Biochemist: The target is a cullin neddylation domain-containing protein from Kingdonia uniflora.

Target sequence: MDFFEFNSKFTHTRTELKTPLLLTEEERWDKKTRIFEFINQNKTSEIDAMIIKVMKNHKVLAHQQLAKCVIELSKTFQPDEETIKKRIESLIEHRYMRRDELNDRKYWYVP

Starting nanobody, numbered sequentially: EVQLVESGGGVVQPGGSLRLSCVASRIISSLSPMAWYRQTPGNQRDWLATILPGGFAFYADSVKGRFTVSRDNAKNTVYLQMNSLRPEDTALYYCRDPLKGYWGQGTLVTVSS

Folding the sequences together gives this model.
């Protein structure tokens, strides 16, 4: 289970004390917001993992080739170009990839 | 268990052509990407070409314009058409899903006069 940190047993959160009572509208809204944020983080991780897998197995790709791979192979989520671009920039910043010296629209996998 | 079998290798003169085939045991999904690689003794495997499920194909610079990858999903087969072969194309050639899959035995291509 990849969420062992989030808190176990079901909710740490609450755990602490379980307000067993009714939740207010603000508490329900806040809970929904946290769920959306969690889902968005998981989608980002899926995109990053796909980019890394594609780059690892090709070594070098132009931007258009990499983006087409991510879009075609992400069956459950269709990321737009801006999202893919942001994830690529993040992976370059963290040194999983680098730009080609002569063509900044071409990327190299960094082992 | 998925197995991919490469075939079509052989001996050919420089400037010649060969067509390699990669046949799956009936599990290649029309949704899987497929790629070709090659390896010479003492070196790592080099990526050559990839074809996506929708038919979009792209190539390493070293083979662009000479090699063409294609797929026939009804036959669970991927092809690599190799033209204008050079002695440096001599290698073992492999196919696999570039996101997963294990390496097979490959098919040997020898380009010599």
């Amino acid at each position: 289970m990849d969420f062992f940190e989030f808190n176990s047993k079901f909710t740490h959160t609450r755990t602490e004390l379980k307000t067993p009572l009714l939740l207010t509208e603000e508490e329900r809204w806040d809970k929904k917001t946290r769920i959306f944020e969690f889902i968005n983080q998981n989608k980002t991780s899926e995109i990053d993992a796909m980019i890394i897998k594609v780059m690892k197995n090709h070594k070098v790709l132009a931007h258009q080739q990499l983006a087409k791979c991510v879009i075609e192979l992400s069956k459950t989520f269709q990321p737009d170009e801006e999202t893919i671009k942001k994830r690529i920039e993040s992976l370059i910043e963290h040194r999983y990839m680098r730009r080609d010296e002569l063509n900044d629209r071409k990327y190299w996998y960094v082992p | 268990e998925v197995q991919l079998v490469e075939s079509g290798g052989g001996v050919v003169q420089p400037g010649g052509s060969l067509r390699l085939s990669c046949v799956a045991s009936r599990i290649i999904s029309s949704l899987s990407p497929m790629a070709w690689y090659r390896q010479t003794p003492g070196n790592q495997r080099d990526w050559l070409a990839t074809i996506l499920p929708g038919g979009f194909a792209f190539y390493a610079d070293s083979v662009k314009g000479r090699f063409t990858v294609s797929r026939d999903n009804a036959k669970n087969t991927v092809y690599l058409q190799m033209n204008s072969l050079r002695p440096e194309d001599t290698a073992l050639y492999y196919c696999r899903d570039p996101l997963k899959g294990y390496w097979g035995q490959g098919t040997l291509v020898t380009v010599s006069s």

Structural biologist: All structures and binding changes here come from computation, not lab measurement.

Biochemist: The first round changes the binder's CDR3: proline 98 to leucine and leucine 99 to arginine. Pro98 touches target His58 and hydrogen-bonds through its backbone to Asn57; Leu99 rests against Met50, Lys53 and Leu73. Does this hurt binding?

Structural biologist: No, it is predicted to help, and both substitutions carry forward. Leu98 contacts target Asn57, while Arg99 hydrogen-bonds to Lys53 and the backbones of Glu72 and Leu73. Arginine's long reach and polar tip may suit those backbone groups, though neither substitution is tested alone.

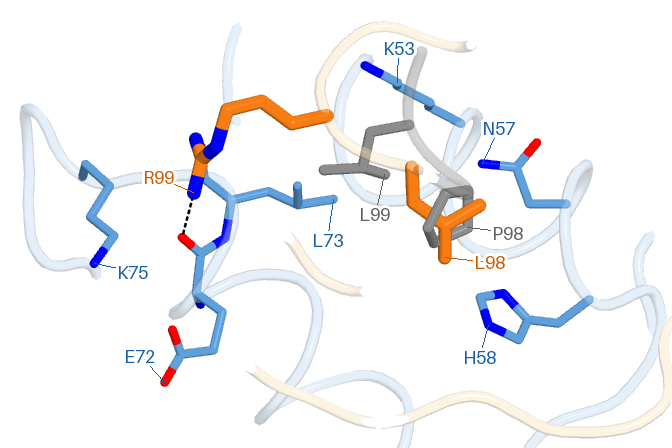
Proline 98 to leucine and leucine 99 to arginine, with old side chains gray, new ones orange and target residues, including Asn57 and Glu72, blue. Only one of the repeated predictions is pictured each time, with dashes for its possible hydrogen bonds; the text follows the consensus of the predictions, so the two can differ.

Biochemist: How do leucine 31 to tyrosine and leucine 98 to lysine fare against the best design so far? Leu31 grazes target Lys75, and Leu98 contacts Asn57.

Structural biologist: Far worse in the prediction, with no reliable placement, so both are dropped. Burying a charge at 98 could be costly, as could extra bulk at 31.

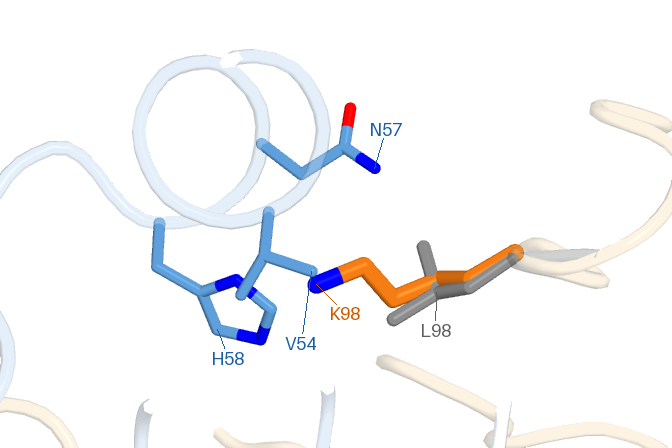
Leucine 98 to lysine, overlaid near target Asn57 and His58.

Biochemist: Take proline 53 to tyrosine, phenylalanine 56 to glutamate, arginine 96 to serine and arginine 99 to valine. The originals touch target Glu72, Lys68, Asn57 and the Glu72 region, respectively. Stronger, weaker or unchanged?

Structural biologist: Much weaker as modelled, and the pose is uncertain. Serine and valine are probably too short to replace the arginines' hydrogen bonds, but any of the four could be responsible.

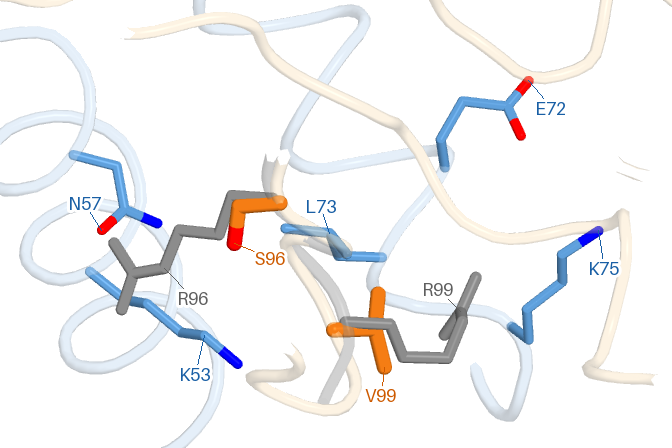
Arginine 96 to serine and arginine 99 to valine, overlaid near target Asn57 and Glu72.

Biochemist: Binder Leu52 lies against target Lys68, Cys69 and Glu72. What happens to predicted affinity with leucine 52 to arginine, proline 53 to arginine, phenylalanine 56 to asparagine and arginine 99 to alanine?

Structural biologist: It falls steeply, leaving no trustworthy pose. Added positive charge near target Lys68 may be unwelcome, and Arg99's side-chain bonds are sacrificed too.

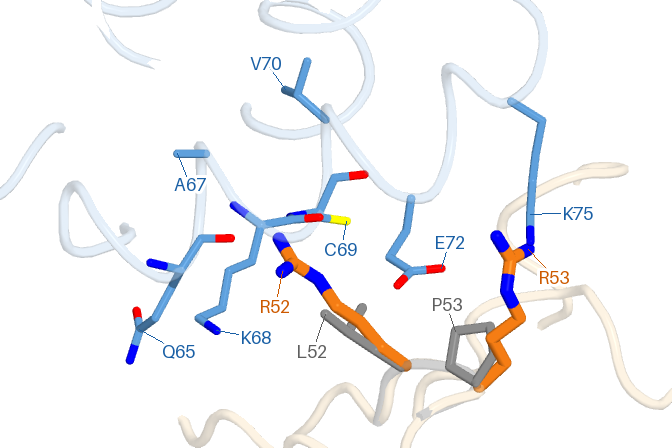
Leucine 52 and proline 53 to arginine, overlaid near target Lys68 and Glu72.

Biochemist: How is binding changed by serine 32 to glycine, leucine 98 to proline, arginine 99 to leucine and lysine 100 to arginine? Of these, only Leu98 and Arg99 steadily touch the target.

Structural biologist: Predicted binding erodes badly, with no dependable pose. This undoes the first round, but the starting design docks with Pro98 and Leu99, so the other substitutions may contribute, perhaps through loop shape.

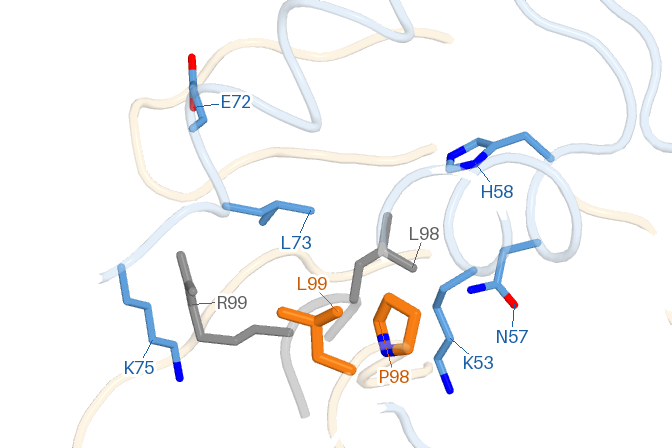
Leucine 98 to proline and arginine 99 to leucine, near target Asn57 and Leu73.

Biochemist: In CDR2, Phe56 leans on target Lys68, and Phe58 covers His58, Leu61 and Gln65. Do phenylalanine 56 to asparagine and phenylalanine 58 to glutamate hurt?

Structural biologist: Yes, severely in the prediction, which cannot place the binder with confidence. Smaller polar groups probably cannot supply the rings' broad nonpolar surface.

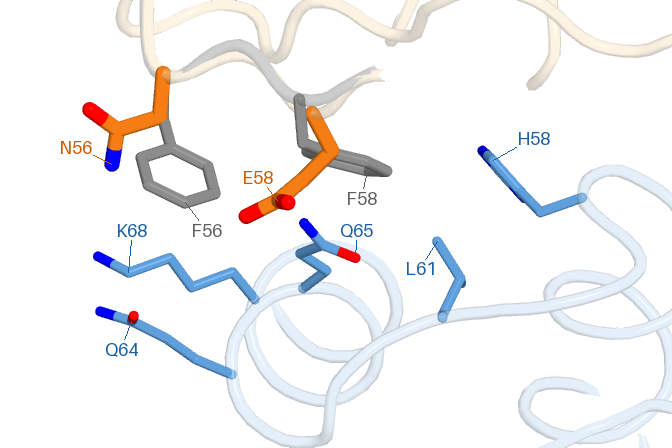
Phenylalanine 56 to asparagine and phenylalanine 58 to glutamate, overlaid near target Leu61 and Lys68.

Biochemist: How does proline 33 to tyrosine with phenylalanine 58 to methionine compare? Pro33, in CDR1, touches target Leu73.

Structural biologist: It is predicted to fare worse, so neither stays. Tyr33 adds target His58, but Met58 trades His58 and Leu61 for Cys69, and Arg99 loses its bonds to the Glu72 and Leu73 backbones. Tyrosine may crowd the site, or methionine may cover less than a ring.

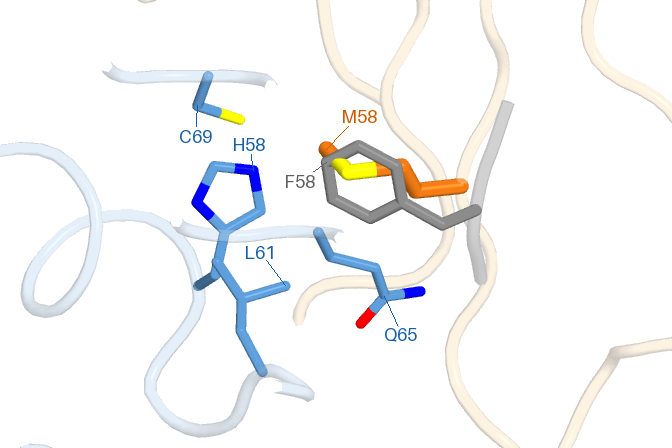
Phenylalanine 58 to methionine, near target His58, Leu61, Gln65 and Cys69.

Biochemist: Classify leucine 52 to isoleucine with arginine 99 to glycine. Both original residues contact target Glu72.

Structural biologist: A far weaker predicted binder, without a credible pose. Glycine removes Arg99's whole side chain, though isoleucine's different branching might also matter.

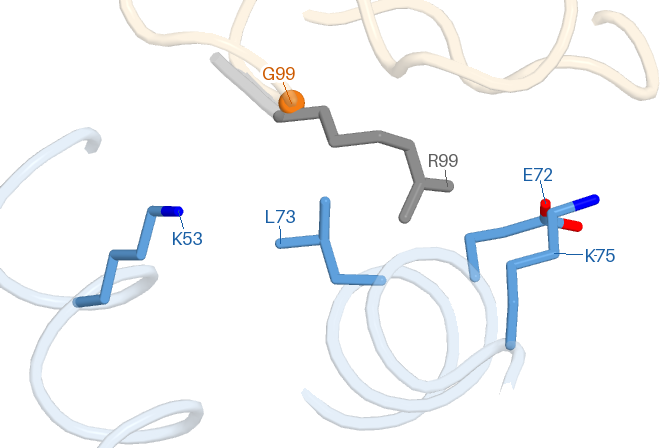
Arginine 99 to glycine, overlaid near target Glu72 and Lys75.

Biochemist: How does predicted affinity respond to phenylalanine 58 to serine and arginine 99 to tyrosine, at the contacts with target Leu61 and Glu72, respectively?

Structural biologist: It drops sharply, and the placement is unreliable. Serine likely leaves Leu61 uncovered, and tyrosine cannot copy arginine's spread of hydrogen-bond donors.

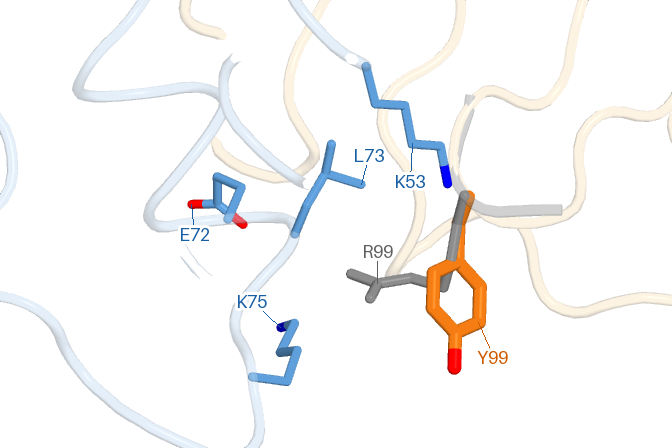
Arginine 99 to tyrosine, overlaid near target Glu72 and Leu73.

Biochemist: Binder Thr50 hydrogen-bonds to target His58, and Arg96 to Asn57. What do threonine 50 to valine and arginine 96 to glutamine do?

Structural biologist: They greatly weaken predicted binding, and no convincing pose emerges. Valine mimics threonine's shape without its hydroxyl, and glutamine is shorter than arginine, so either bond may be missed.

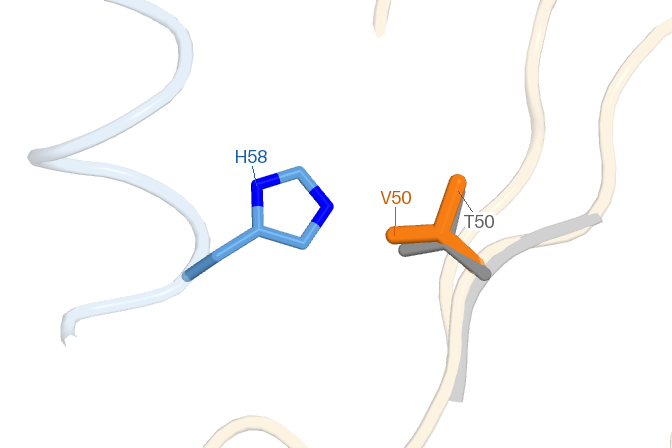
Threonine 50 to valine, overlaid near target His58.

Biochemist: Do phenylalanine 56 to tyrosine and glycine 101 to aspartate hurt? Phe56 rests on target Lys68; Gly101 has no steady contact.

Structural biologist: No, predicted binding improves, and both carry forward. Tyr56 keeps a ring on Lys68, while Asp101 makes no steady contact. Binder Pro33 now touches target Glu72, and Arg99 forms a salt bridge with it, although Arg99's bonds to Lys53 and Leu73 go, as does Leu98's contact with Asn57. The gain may be indirect; the contacts don't settle it.

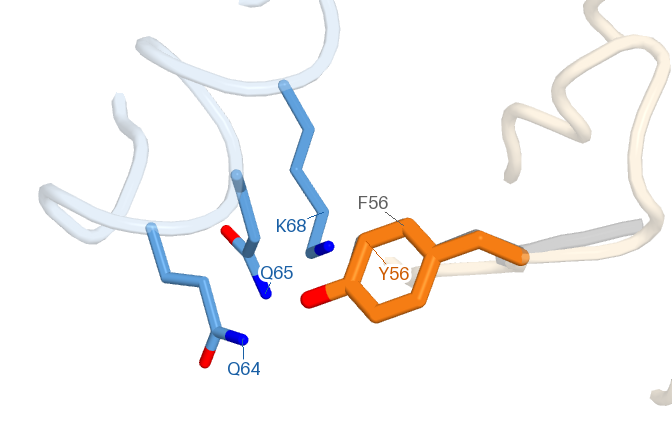
Phenylalanine 56 to tyrosine, near target Gln65 and Lys68.

Biochemist: How do proline 33 to alanine, methionine 34 to isoleucine, proline 53 to serine and lysine 100 to asparagine fare? Both prolines touch target Glu72, and Pro33 also Leu73; the others lack steady contacts.

Structural biologist: Better in the prediction, making this the best design so far. Ala33 and Ser53 hydrogen-bond to Glu72 through their backbones, and Ser53 through its side chain too. Proline lacks a backbone NH, so replacing it plausibly frees a donor for the carboxylate. Ile34 has no steady contact, Asn100 brushes target Lys75, and Leu98 takes over Leu73 from Arg99. The four share the credit.

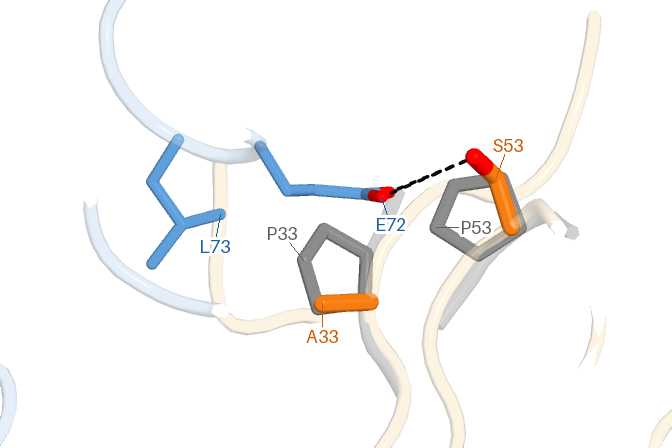
Proline 33 to alanine and proline 53 to serine, near target Glu72 and Leu73.

Biochemist: Leu52 still touches target Lys68, Cys69 and Glu72, and Tyr56 lies against Gln65 and Lys68. Are leucine 52 to arginine and tyrosine 56 to proline stronger, weaker or neutral?

Structural biologist: Far weaker by prediction, with no secure pose. Arginine puts charge into a snug spot, while proline removes the ring and may distort CDR2.

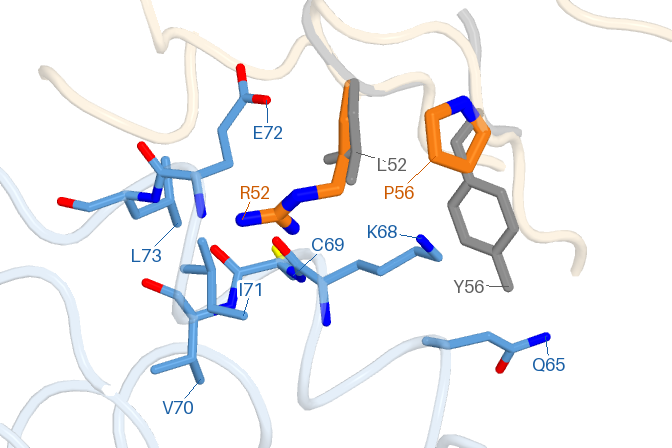
Leucine 52 to arginine and tyrosine 56 to proline, overlaid near target Lys68 and Cys69.

Biochemist: Arg99 now bonds to the target's Glu72 backbone and touches Lys75. Where does predicted affinity go with tyrosine 56 to arginine and arginine 99 to tyrosine?

Structural biologist: Far down, and the docking is doubtful. Arg56 might repel target Lys68, and Tyr99 may miss the backbone bond.

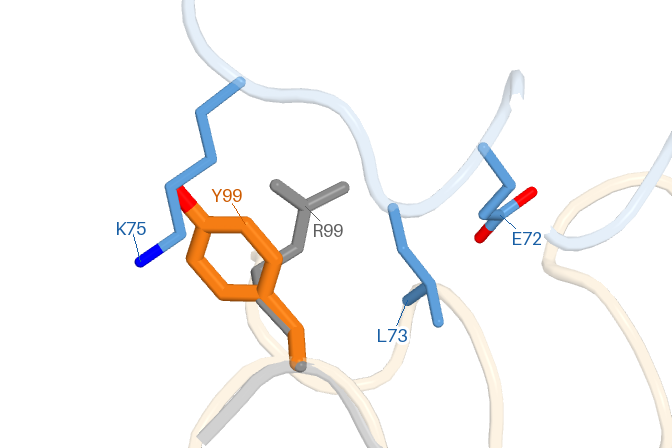
Arginine 99 to tyrosine, overlaid near target Glu72 and Lys75.

Biochemist: What is the effect of leucine 52 to tyrosine, tyrosine 56 to aspartate, leucine 98 to proline and arginine 99 to leucine? The first two originals meet target Lys68, Leu98 meets Leu73, and Arg99 meets Glu72.

Structural biologist: Predicted binding suffers heavily, with no firm placement. Disturbing CDR2 and CDR3 together probably outweighs any attraction between Asp56 and target Lys68.

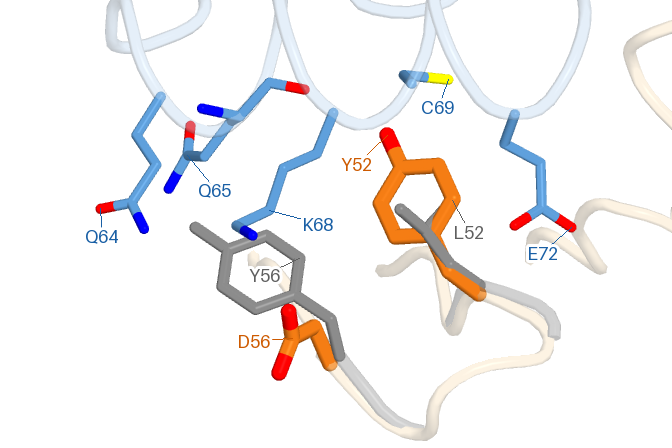
Leucine 52 to tyrosine and tyrosine 56 to aspartate, overlaid near target Lys68 and Glu72.

Biochemist: Do leucine 52 to tyrosine and tyrosine 56 to serine, both at contacts with target Lys68, hurt?

Structural biologist: Yes, greatly, according to the prediction. The binder moves elsewhere: Tyr52 hydrogen-bonds to target Asp48, Arg87 and Ser90, and Ser56 touches His94. The original site may not tolerate more bulk at 52 or less at 56.

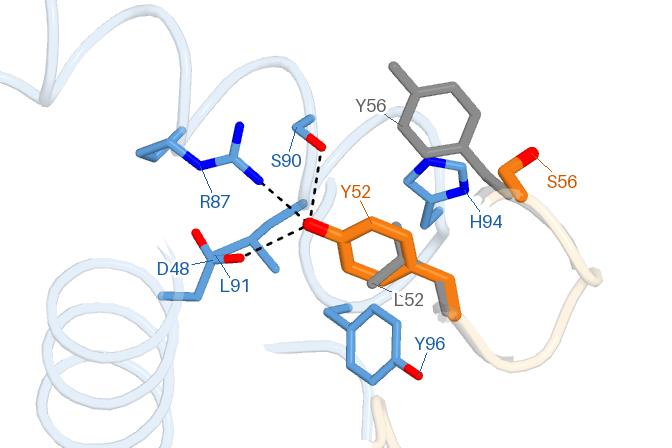
Leucine 52 to tyrosine and tyrosine 56 to serine, with the old binder overlaid, near target Asp48, Arg87 and His94.

Biochemist: Which design is best overall?

Structural biologist: The one from round twelve, which also carries the substitutions from rounds one and eleven. It is predicted to bind far better than the start, with a confidently modelled interface.

Its sequence: EVQLVESGGGVVQPGGSLRLSCVASRIISSLSAIAWYRQTPGNQRDWLATILSGGYAFYADSVKGRFTVSRDNAKNTVYLQMNSLRPEDTALYYCRDLRNDYWGQGTLVTVSS

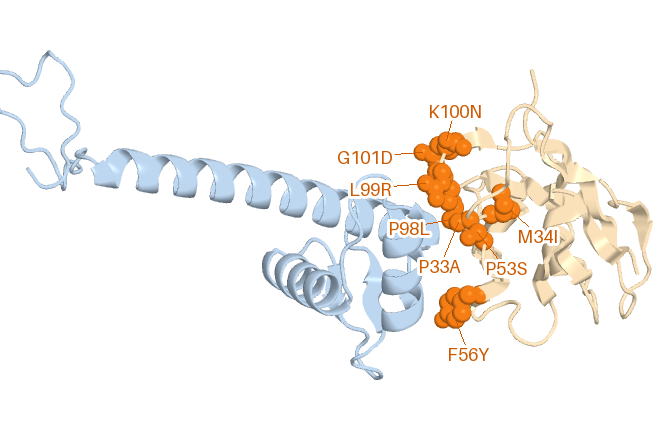
The final complex, with the target pale blue, the binder pale orange and side chains differing from the start as orange spheres.

Biochemist: What does this target want from a binder?

Structural biologist: The predictions favor hydrogen-bond donors around target Glu72: small non-proline residues at binder positions 33 and 53, and arginine at 99. They favor packing against the target's helix from Gln65 to Leu73, using leucines at 52 and 98 and aromatic rings at 56 and 58. Binder Thr50 and Arg96 supply hydrogen bonds to target His58 and Asn57. In the framework, Tyr37 bonds to the Asn57 backbone, Trp47 rests on His58 and Asp61 pairs with Lys106, though none is varied.

They disfavor bulk or charge at 52, losing either ring, and replacing the polar partners at 50, 96 or 99. Because substitutions always come in groups, each preference remains an inference.